# Mutating an antibody Fv against Ruficoccus 7,8-dihydroneopterin aldolase

The target is 7,8-dihydroneopterin aldolase from Ruficoccus: MDSIQIDGIEAFGFHGVYAHERENGQNFTAHAKLSLPLGKVGRSDALADTVNYVEVIAVVREVLSGPAFDTLEAVAETASALILERFPLVCAVELTVVKPEAPIENFGGRVSVTVVRERGE

The starting heavy chain (HC) and light chain (LC), each numbered sequentially, are: VH: EVQLVQSGPEVKKPGASIKVSCRASGYNFGNYAITWVRQAPGQGLEWMGWIYPKRGNTNSAQKFQGRVTMTTDTSTSTAYMEVRSLRSDDTAVYYCARGFPGPYYVFALEYWGQGTLVTVSS VL: DIVMTQSPLSLPVTLGQPASISCRSSRGLLSDYGLITLNWFQQRPGQSPRRLIHNASYRSSGVPDRFSGSGSRTDFTLKISRVEAEDVGVYYCMQSLEQPLTFGQGTKVEIK

A model of the two together, with the target as the first chain:
Amino acid sequence: MDSIQIDGIEAFGFHGVYAHERENGQNFTAHAKLSLPLGKVGRSDALADTVNYVEVIAVVREVLSGPAFDTLEAVAETASALILERFPLVCAVELTVVKPEAPIENFGGRVSVTVVRERGE
Amino acid sequence: EVQLVQSGPEVKKPGASIKVSCRASGYNFGNYAITWVRQAPGQGLEWMGWIYPKRGNTNSAQKFQGRVTMTTDTSTSTAYMEVRSLRSDDTAVYYCARGFPGPYYVFALEYWGQGTLVTVSS
Amino acid sequence: DIVMTQSPLSLPVTLGQPASISCRSSRGLLSDYGLITLNWFQQRPGQSPRRLIHNASYRSSGVPDRFSGSGSRTDFTLKISRVEAEDVGVYYCMQSLEQPLTFGQGTKVEIK
Repeated sequence: MDSIQIDGIEAFGFHGVYAHERENGQNFTAHAKLSLPLGKVGRSDALADTVNYVEVIAVVREVLSGPAFDTLEAVAETASALILERFPLVCAVELTVVKPEAPIENFGGRVSVTVVRERGE
Repeated sequence: EVQLVQSGPEVKKPGASIKVSCRASGYNFGNYAITWVRQAPGQGLEWMGWIYPKRGNTNSAQKFQGRVTMTTDTSTSTAYMEVRSLRSDDTAVYYCARGFPGPYYVFALEYWGQGTLVTVSS
Repeated sequence: DIVMTQSPLSLPVTLGQPASISCRSSRGLLSDYGLITLNWFQQRPGQSPRRLIHNASYRSSGVPDRFSGSGSRTDFTLKISRVEAEDVGVYYCMQSLEQPLTFGQGTKVEIK
């Protein structure tokens, strides 16, 4: 399936269960892979035949900077659901959300969650 | 299918209170805000506020602060909006709508309930 | 508060002819995301509002292509290319840049 890949979507948000996450916030990063047919827009050169990726970025940013969730899984689930709702041409979404500073003792790595959601039935 | 089903019409006297319910289905209730909008007879739409069920936080228009309480019951996927100290100019259809209250409300008011007529008369 | 002003407030139209509704905001509606936070709603008689347009020009799912939106900054237009009987109702613009969310006064579209 043809796809559009959008990497490095950044937004400030307050997701997490720890007090410092909820009070101070942090800059989250997301990556989205949108599976959709691109043959028609490749022939027509019409914006109506594709997905406005500026708007996809805005959707993801709204979730990242929106009301706080407790888990990255809920952030990713909500963003992918909203993408499928807003963009009928999109058949599937692979959405990765990265927490830049995991509050894990003696851990210098990063934590990310990836969800894959397909347009149902 | 996202659906919002509201409680039926009510008639109230001035000074009473009204609590309108909005039962949601077809999505994860906790992850989206419920927004309340009212429409007086023959008039336009007026935003009242929203509630985010997961955290219980709310925001309401200053005009309604002190008189309006928004709550949710996540076990029944139901939002409630209560208006106290009713006046005749509170006569309106009250709508719930699903939104996502991000910084710029890109998903504001995508799905609407059928509306609840509240008539305040002596 | 951002004031939204619609014109005309009443719009009698002939079936099959175009219709145009204007909306002006008291401030620019371009967000930091590069989106224009202007929405159009249709309210048919006895029904709940239905969103037609978001981001000034993007049709919501299931909205016929005879509806189009345009505009930028503070001046916006909703057009119906060929009015049908089912288009009767009241049309509202709404800004979603900041709270409180505010609507225009509404434009009542009727078939003459």

All structures and effects on binding here are computed, not measured.

1. HC R55 pairs with target D70 and hydrogen-bonds to nearby backbone, while HC R98 pairs with target E85. Is binding diminished in the HC R55I, R98H mutant? Yes, it is predicted to be. HC I55 rests on target P67 and F69, and HC H98 only grazes target R86. Neither replaces the lost salt bridges, which probably explains the decline.

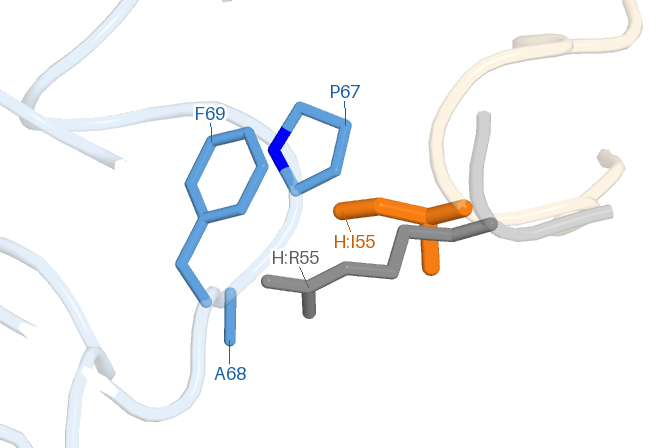
HC R55I by target P67, A68 and F69, with the old binder laid onto the new pose (old side chain gray, new orange, target blue). Here and below, any dashes link polar atoms that lie close in one sampled model; the description keeps to bonds found in a majority of the models.

2. HC F100 nestles among target V63, P67, F69, T78 and L82, and HC P101 lies on target P67. Is the HC F100E, P101N mutant a weaker or stronger partner? Far weaker, the model suggests. No reliable pose emerges. Burying a charge in a greasy patch is likely costly, and losing proline may also loosen the loop.

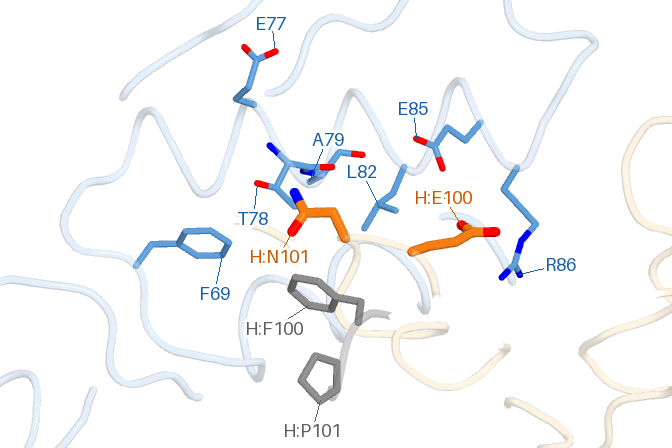
HC F100E and P101N, laid onto the parent's pose, near target F69, T78 and L82.

3. HC R55 reaches target D70, and the backbone of HC Y105 hydrogen-bonds to target E62. Is binding gained or reduced with HC R55H and Y105K? Greatly reduced, by prediction. The antibody cannot be placed with confidence. Histidine is probably too short and too weakly charged to stand in for arginine, though the lysine may share the blame.

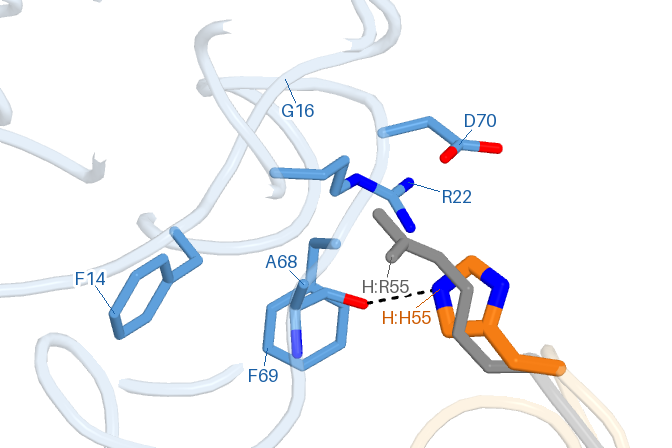
HC R55H near target G16, R22, A68, F69 and D70.

4. LC L35 lies against target E55 and A58, and LC H54 hydrogen-bonds to target E55 and R86. Do LC L35P and H54N affect binding? They seem to: predicted binding weakens. LC P35 hardly reaches target A58, and LC N54 keeps the bond to target R86 but loses E55. The shorter side chains may leave this helix poorly covered.

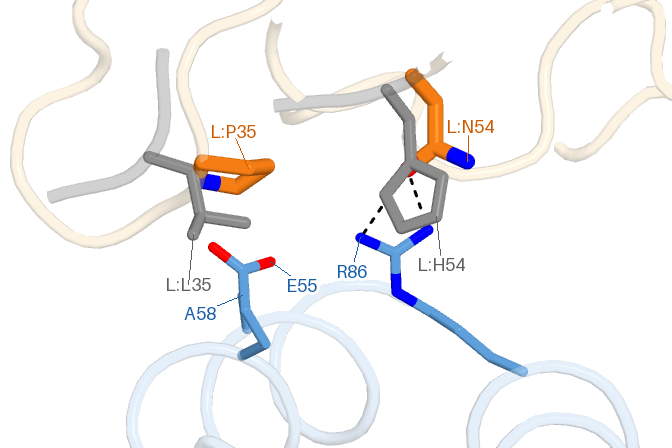
LC L35P and H54N with target E55, A58 and R86.

5. HC R98 forms a salt bridge with target E85, and HC F107 presses on target V59, L82 and R86. Is binding preserved, improved or reduced following HC R98G and F107S? Sharply reduced, in the calculation. There is no trustworthy pose to inspect. A charge pair and a broad hydrophobic surface go together, so either loss could be responsible.

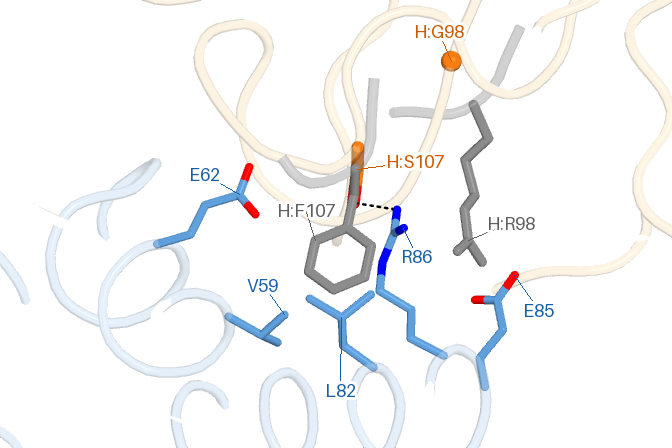
HC F107S and R98G with target V59, L82, E85 and R86.

6. HC Y111 just brushes target E85, while LC H54 spans target E55 and R86. Is binding diminished in the HC Y111R, LC H54K mutant? Yes, predicted binding falls steeply. The placement becomes uncertain. Added positive charge may be unwelcome where target R86 already lies close to LC R51.

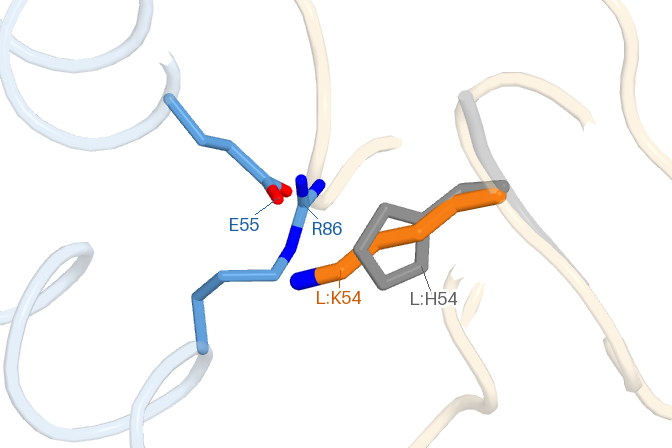
LC H54K, laid onto the parent's pose, with target E55 and R86.

7. LC Y33 covers target A58, R61 and E62 and hydrogen-bonds to the R61 backbone; LC L35 touches target E55 and A58. Is the LC Y33F, L35I mutant a weaker or stronger partner? Stronger, by prediction, and it becomes the parent. LC F33 keeps the ring contacts without the hydrogen bond, and LC I35 rests on target A58. The hydroxyl looks dispensable, but these contacts do not explain the gain.

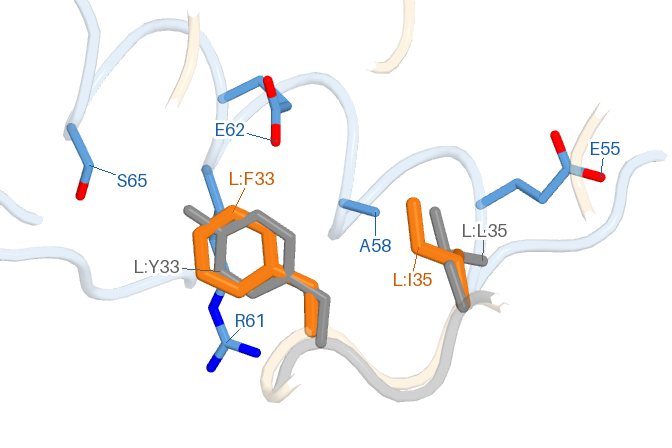
LC Y33F and L35I with target E55, A58, R61 and E62.

8. HC G102 skims target E62, G66 and P67, and LC I35 sits on target A58. Is binding gained or reduced with HC G102R and LC I35L? Much reduced, the model says. It finds no dependable pose. Leucine was accommodated in the starting design, so suspicion falls on the arginine, which may crowd the target or strain a turn that needs glycine.

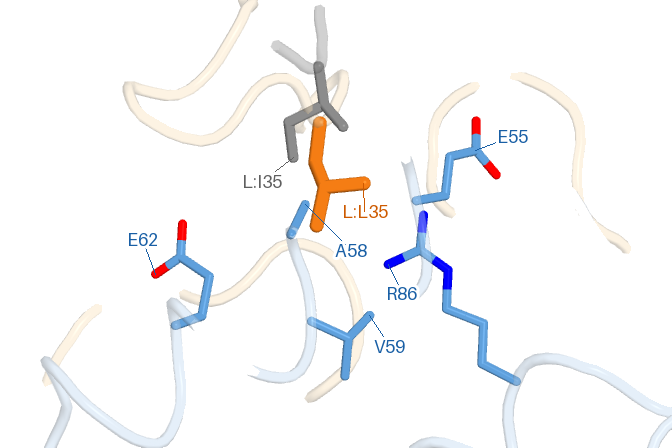
LC I35L near target E55, A58 and E62.

9. HC Y32 leans on target L82, and LC H54 bonds to target E55 and R86. Do HC Y32S and LC H54E affect binding? Apparently so: computed binding weakens greatly. With no credible pose, the cause is uncertain. Serine gives up the aromatic surface against target L82, and glutamate could be uncomfortable near target E55.

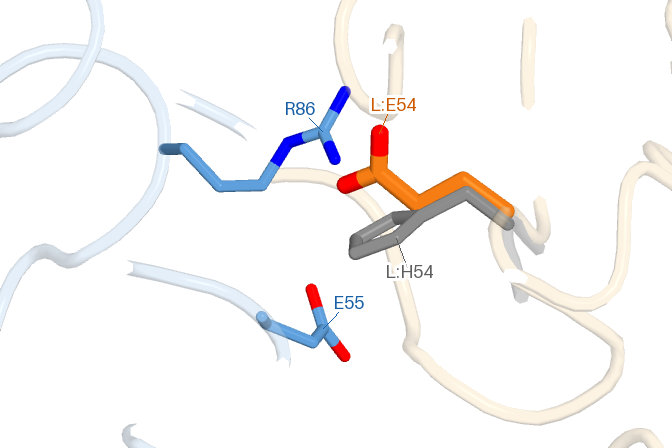
LC H54E, laid onto the parent's pose, with target E55 and R86.

10. HC N31 touches target F69, and LC I35 touches target A58. Is binding preserved, improved or reduced following HC N31K and LC I35T? Reduced, by prediction. HC K31 keeps target F69 and bonds to T78, while HC K54 trades target F69 for a salt bridge with D70. LC T35 and F33 both draw back from target A58. The new polar contacts may not repay the lost nonpolar packing.

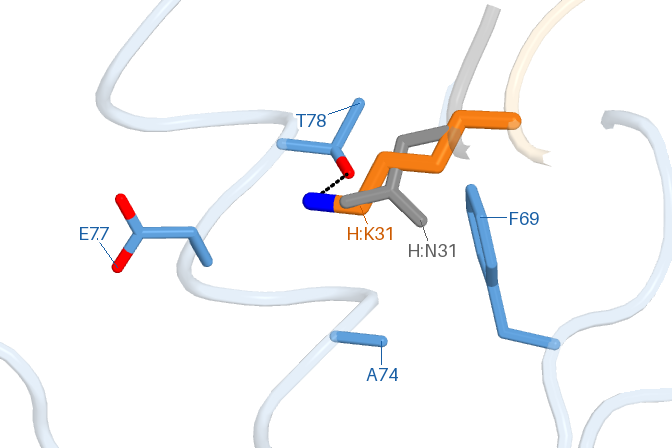
HC N31K with target F69, A74, E77 and T78.

11. HC V106 lies on target E62 and bonds through its backbone to target R86; HC Y111 scarcely meets target E85. Is binding diminished in the HC V106L, Y111M mutant? No, it is predicted to be enhanced, and both mutations pass into the parent. HC L106 adds contact with target A58 and a backbone bond to E62. LC I35 now reaches target V54 and E55, though LC H54 loses its bond to target R86. HC M111 stays peripheral, so a snugger leucine is plausible, but neither mutation is tested alone.

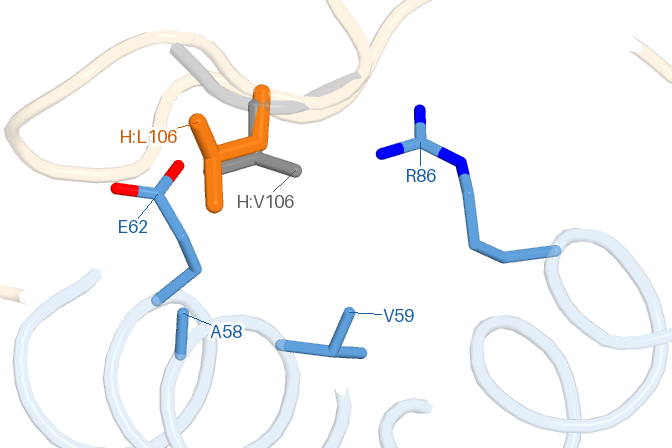
HC V106L with target A58, V59, E62 and R86.

12. HC K54 lies along target F69, and the HC Y104 backbone bonds to target E62. Is the HC K54L, Y104F mutant a weaker or stronger partner? Much weaker, it appears from the model. HC L54 still meets target F69, but HC F104 touches target E62 without the bond. HC N31 loses target F69, and HC F100 slips off target P67 and F69 toward E62. The mutations may unseat neighboring anchors.

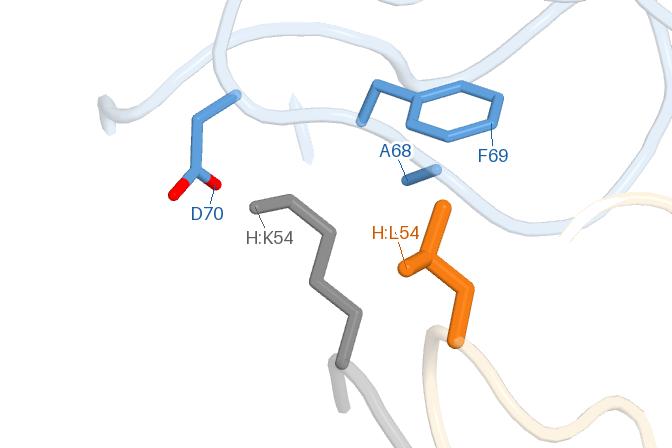
HC K54L with target A68, F69 and D70.

13. The backbones of HC Y105 and L106 bond to target E62, and the leucine also contacts target A58 and R86. Is binding gained or reduced with HC Y105G and L106T? Reduced, as computed. The bonds to target E62 survive and threonine adds its own, but the pose shifts, HC T106 misses target A58, and HC R98 loses its salt bridge. A floppier, less hydrophobic loop may seat less well.

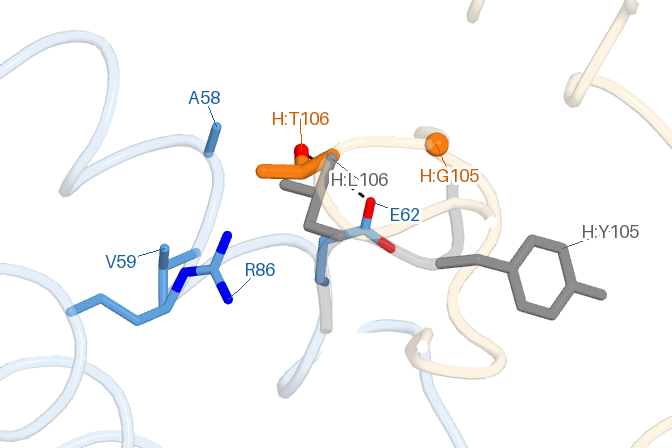
HC L106T and Y105G with target A58, V59, E62 and R86.

14. HC Y52 rests on target P67, and HC Y105 holds target E62 through its backbone. Do HC Y52F and Y105F affect binding? They seem to: predicted binding improves, and this mutant becomes the parent. HC F52 touches target F69 as well as P67, while HC F105 keeps the backbone bond. A ring without its hydroxyl may suit the nonpolar P67 and F69 surface, although either mutation could contribute.

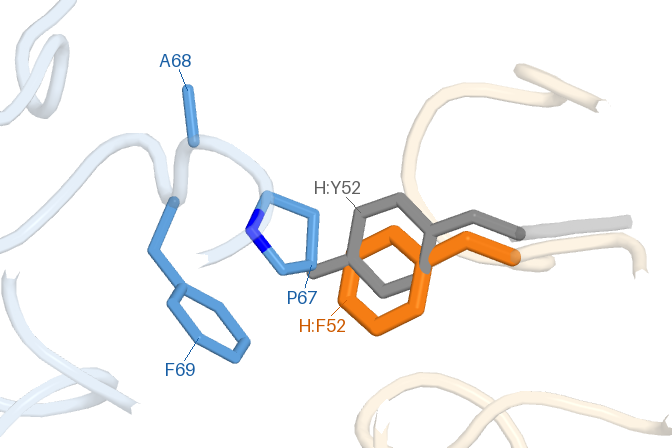
HC Y52F with target P67, A68 and F69.

15. HC F107 fits against target V59, L82, E85 and R86, and LC I35 against target V54, E55 and A58. Is binding preserved, improved or reduced following HC F107L and LC I35R? Heavily reduced, by prediction. LC R35 gains a salt bridge with target E55, but HC L107 retains only target R86, and HC L106 loses its bond to target E62. The charge pair seems a poor exchange for the lost packing.

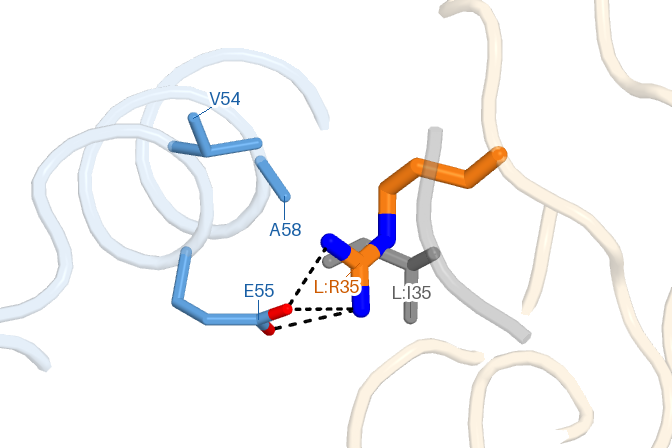
LC I35R with target V54, E55 and A58.

16. HC P101 meets target P67, and HC P103 meets target E62 and S65. Is binding diminished in the HC P101Y, P103Y mutant? Yes, severely, in the model. No convincing pose remains. The prolines probably shape this closely fitted loop, and tyrosines may be too bulky as well.

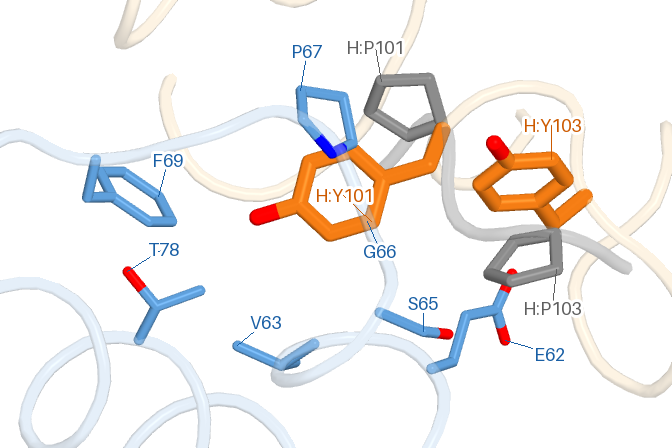
HC P101Y and P103Y near target E62, S65, P67 and F69.

17. LC G34 grazes target V54, while LC H54 bonds to target E55 and lies against R86. Is the LC G34W, H54E mutant a weaker or stronger partner? Weaker, the prediction says. Tryptophan makes no firmer contact. LC E54 pairs with target R86 but gives up E55, and HC L106 and E110 lose their bonds to that arginine. The new salt bridge may simply compete with existing interactions.

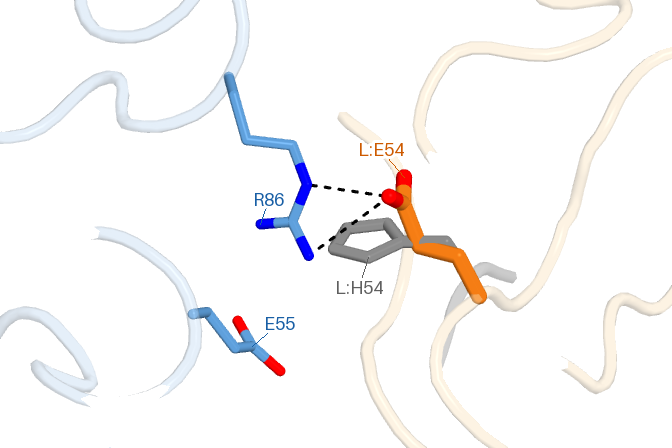
LC H54E with target E55 and R86.

The best design is mutant 14, which carries HC Y52F, Y105F, V106L and Y111M with LC Y33F and L35I. It is predicted to bind far better than the start, with a confidently modelled interface.

Its sequence is: VH: EVQLVQSGPEVKKPGASIKVSCRASGYNFGNYAITWVRQAPGQGLEWMGWIFPKRGNTNSAQKFQGRVTMTTDTSTSTAYMEVRSLRSDDTAVYYCARGFPGPYFLFALEMWGQGTLVTVSS VL: DIVMTQSPLSLPVTLGQPASISCRSSRGLLSDFGIITLNWFQQRPGQSPRRLIHNASYRSSGVPDRFSGSGSRTDFTLKISRVEAEDVGVYYCMQSLEQPLTFGQGTKVEIK

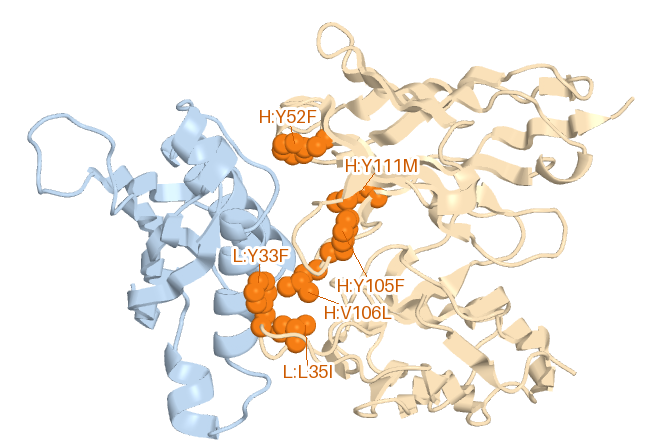
The final complex, with the target pale blue, the binder pale orange and side chains that differ from the start as orange spheres.

What, then, does this target want? The predictions favor aromatic anchors at HC F100, among target V63, P67, F69, T78 and L82, and at HC F107, against target V59, L82 and R86. Between them, they favor keeping HC P101, G102 and P103, which probably position the backbone of HC residues 104 to 106 against target E62. They also favor HC R55 and R98 opposite target D70 and E85, and histidine at LC 54 between target E55 and R86.

Around this core, the predicted gains come with modest hydrophobic changes: phenylalanine at HC 52, HC 105 and LC 33, leucine at HC 106 and isoleucine at LC 35. Because the mutations come in pairs, each single preference is an inference. Overall, the predictions disfavor shrinking the anchors, crowding or loosening the HC CDR3 loop, and giving up nonpolar packing or established bonds for a new salt bridge.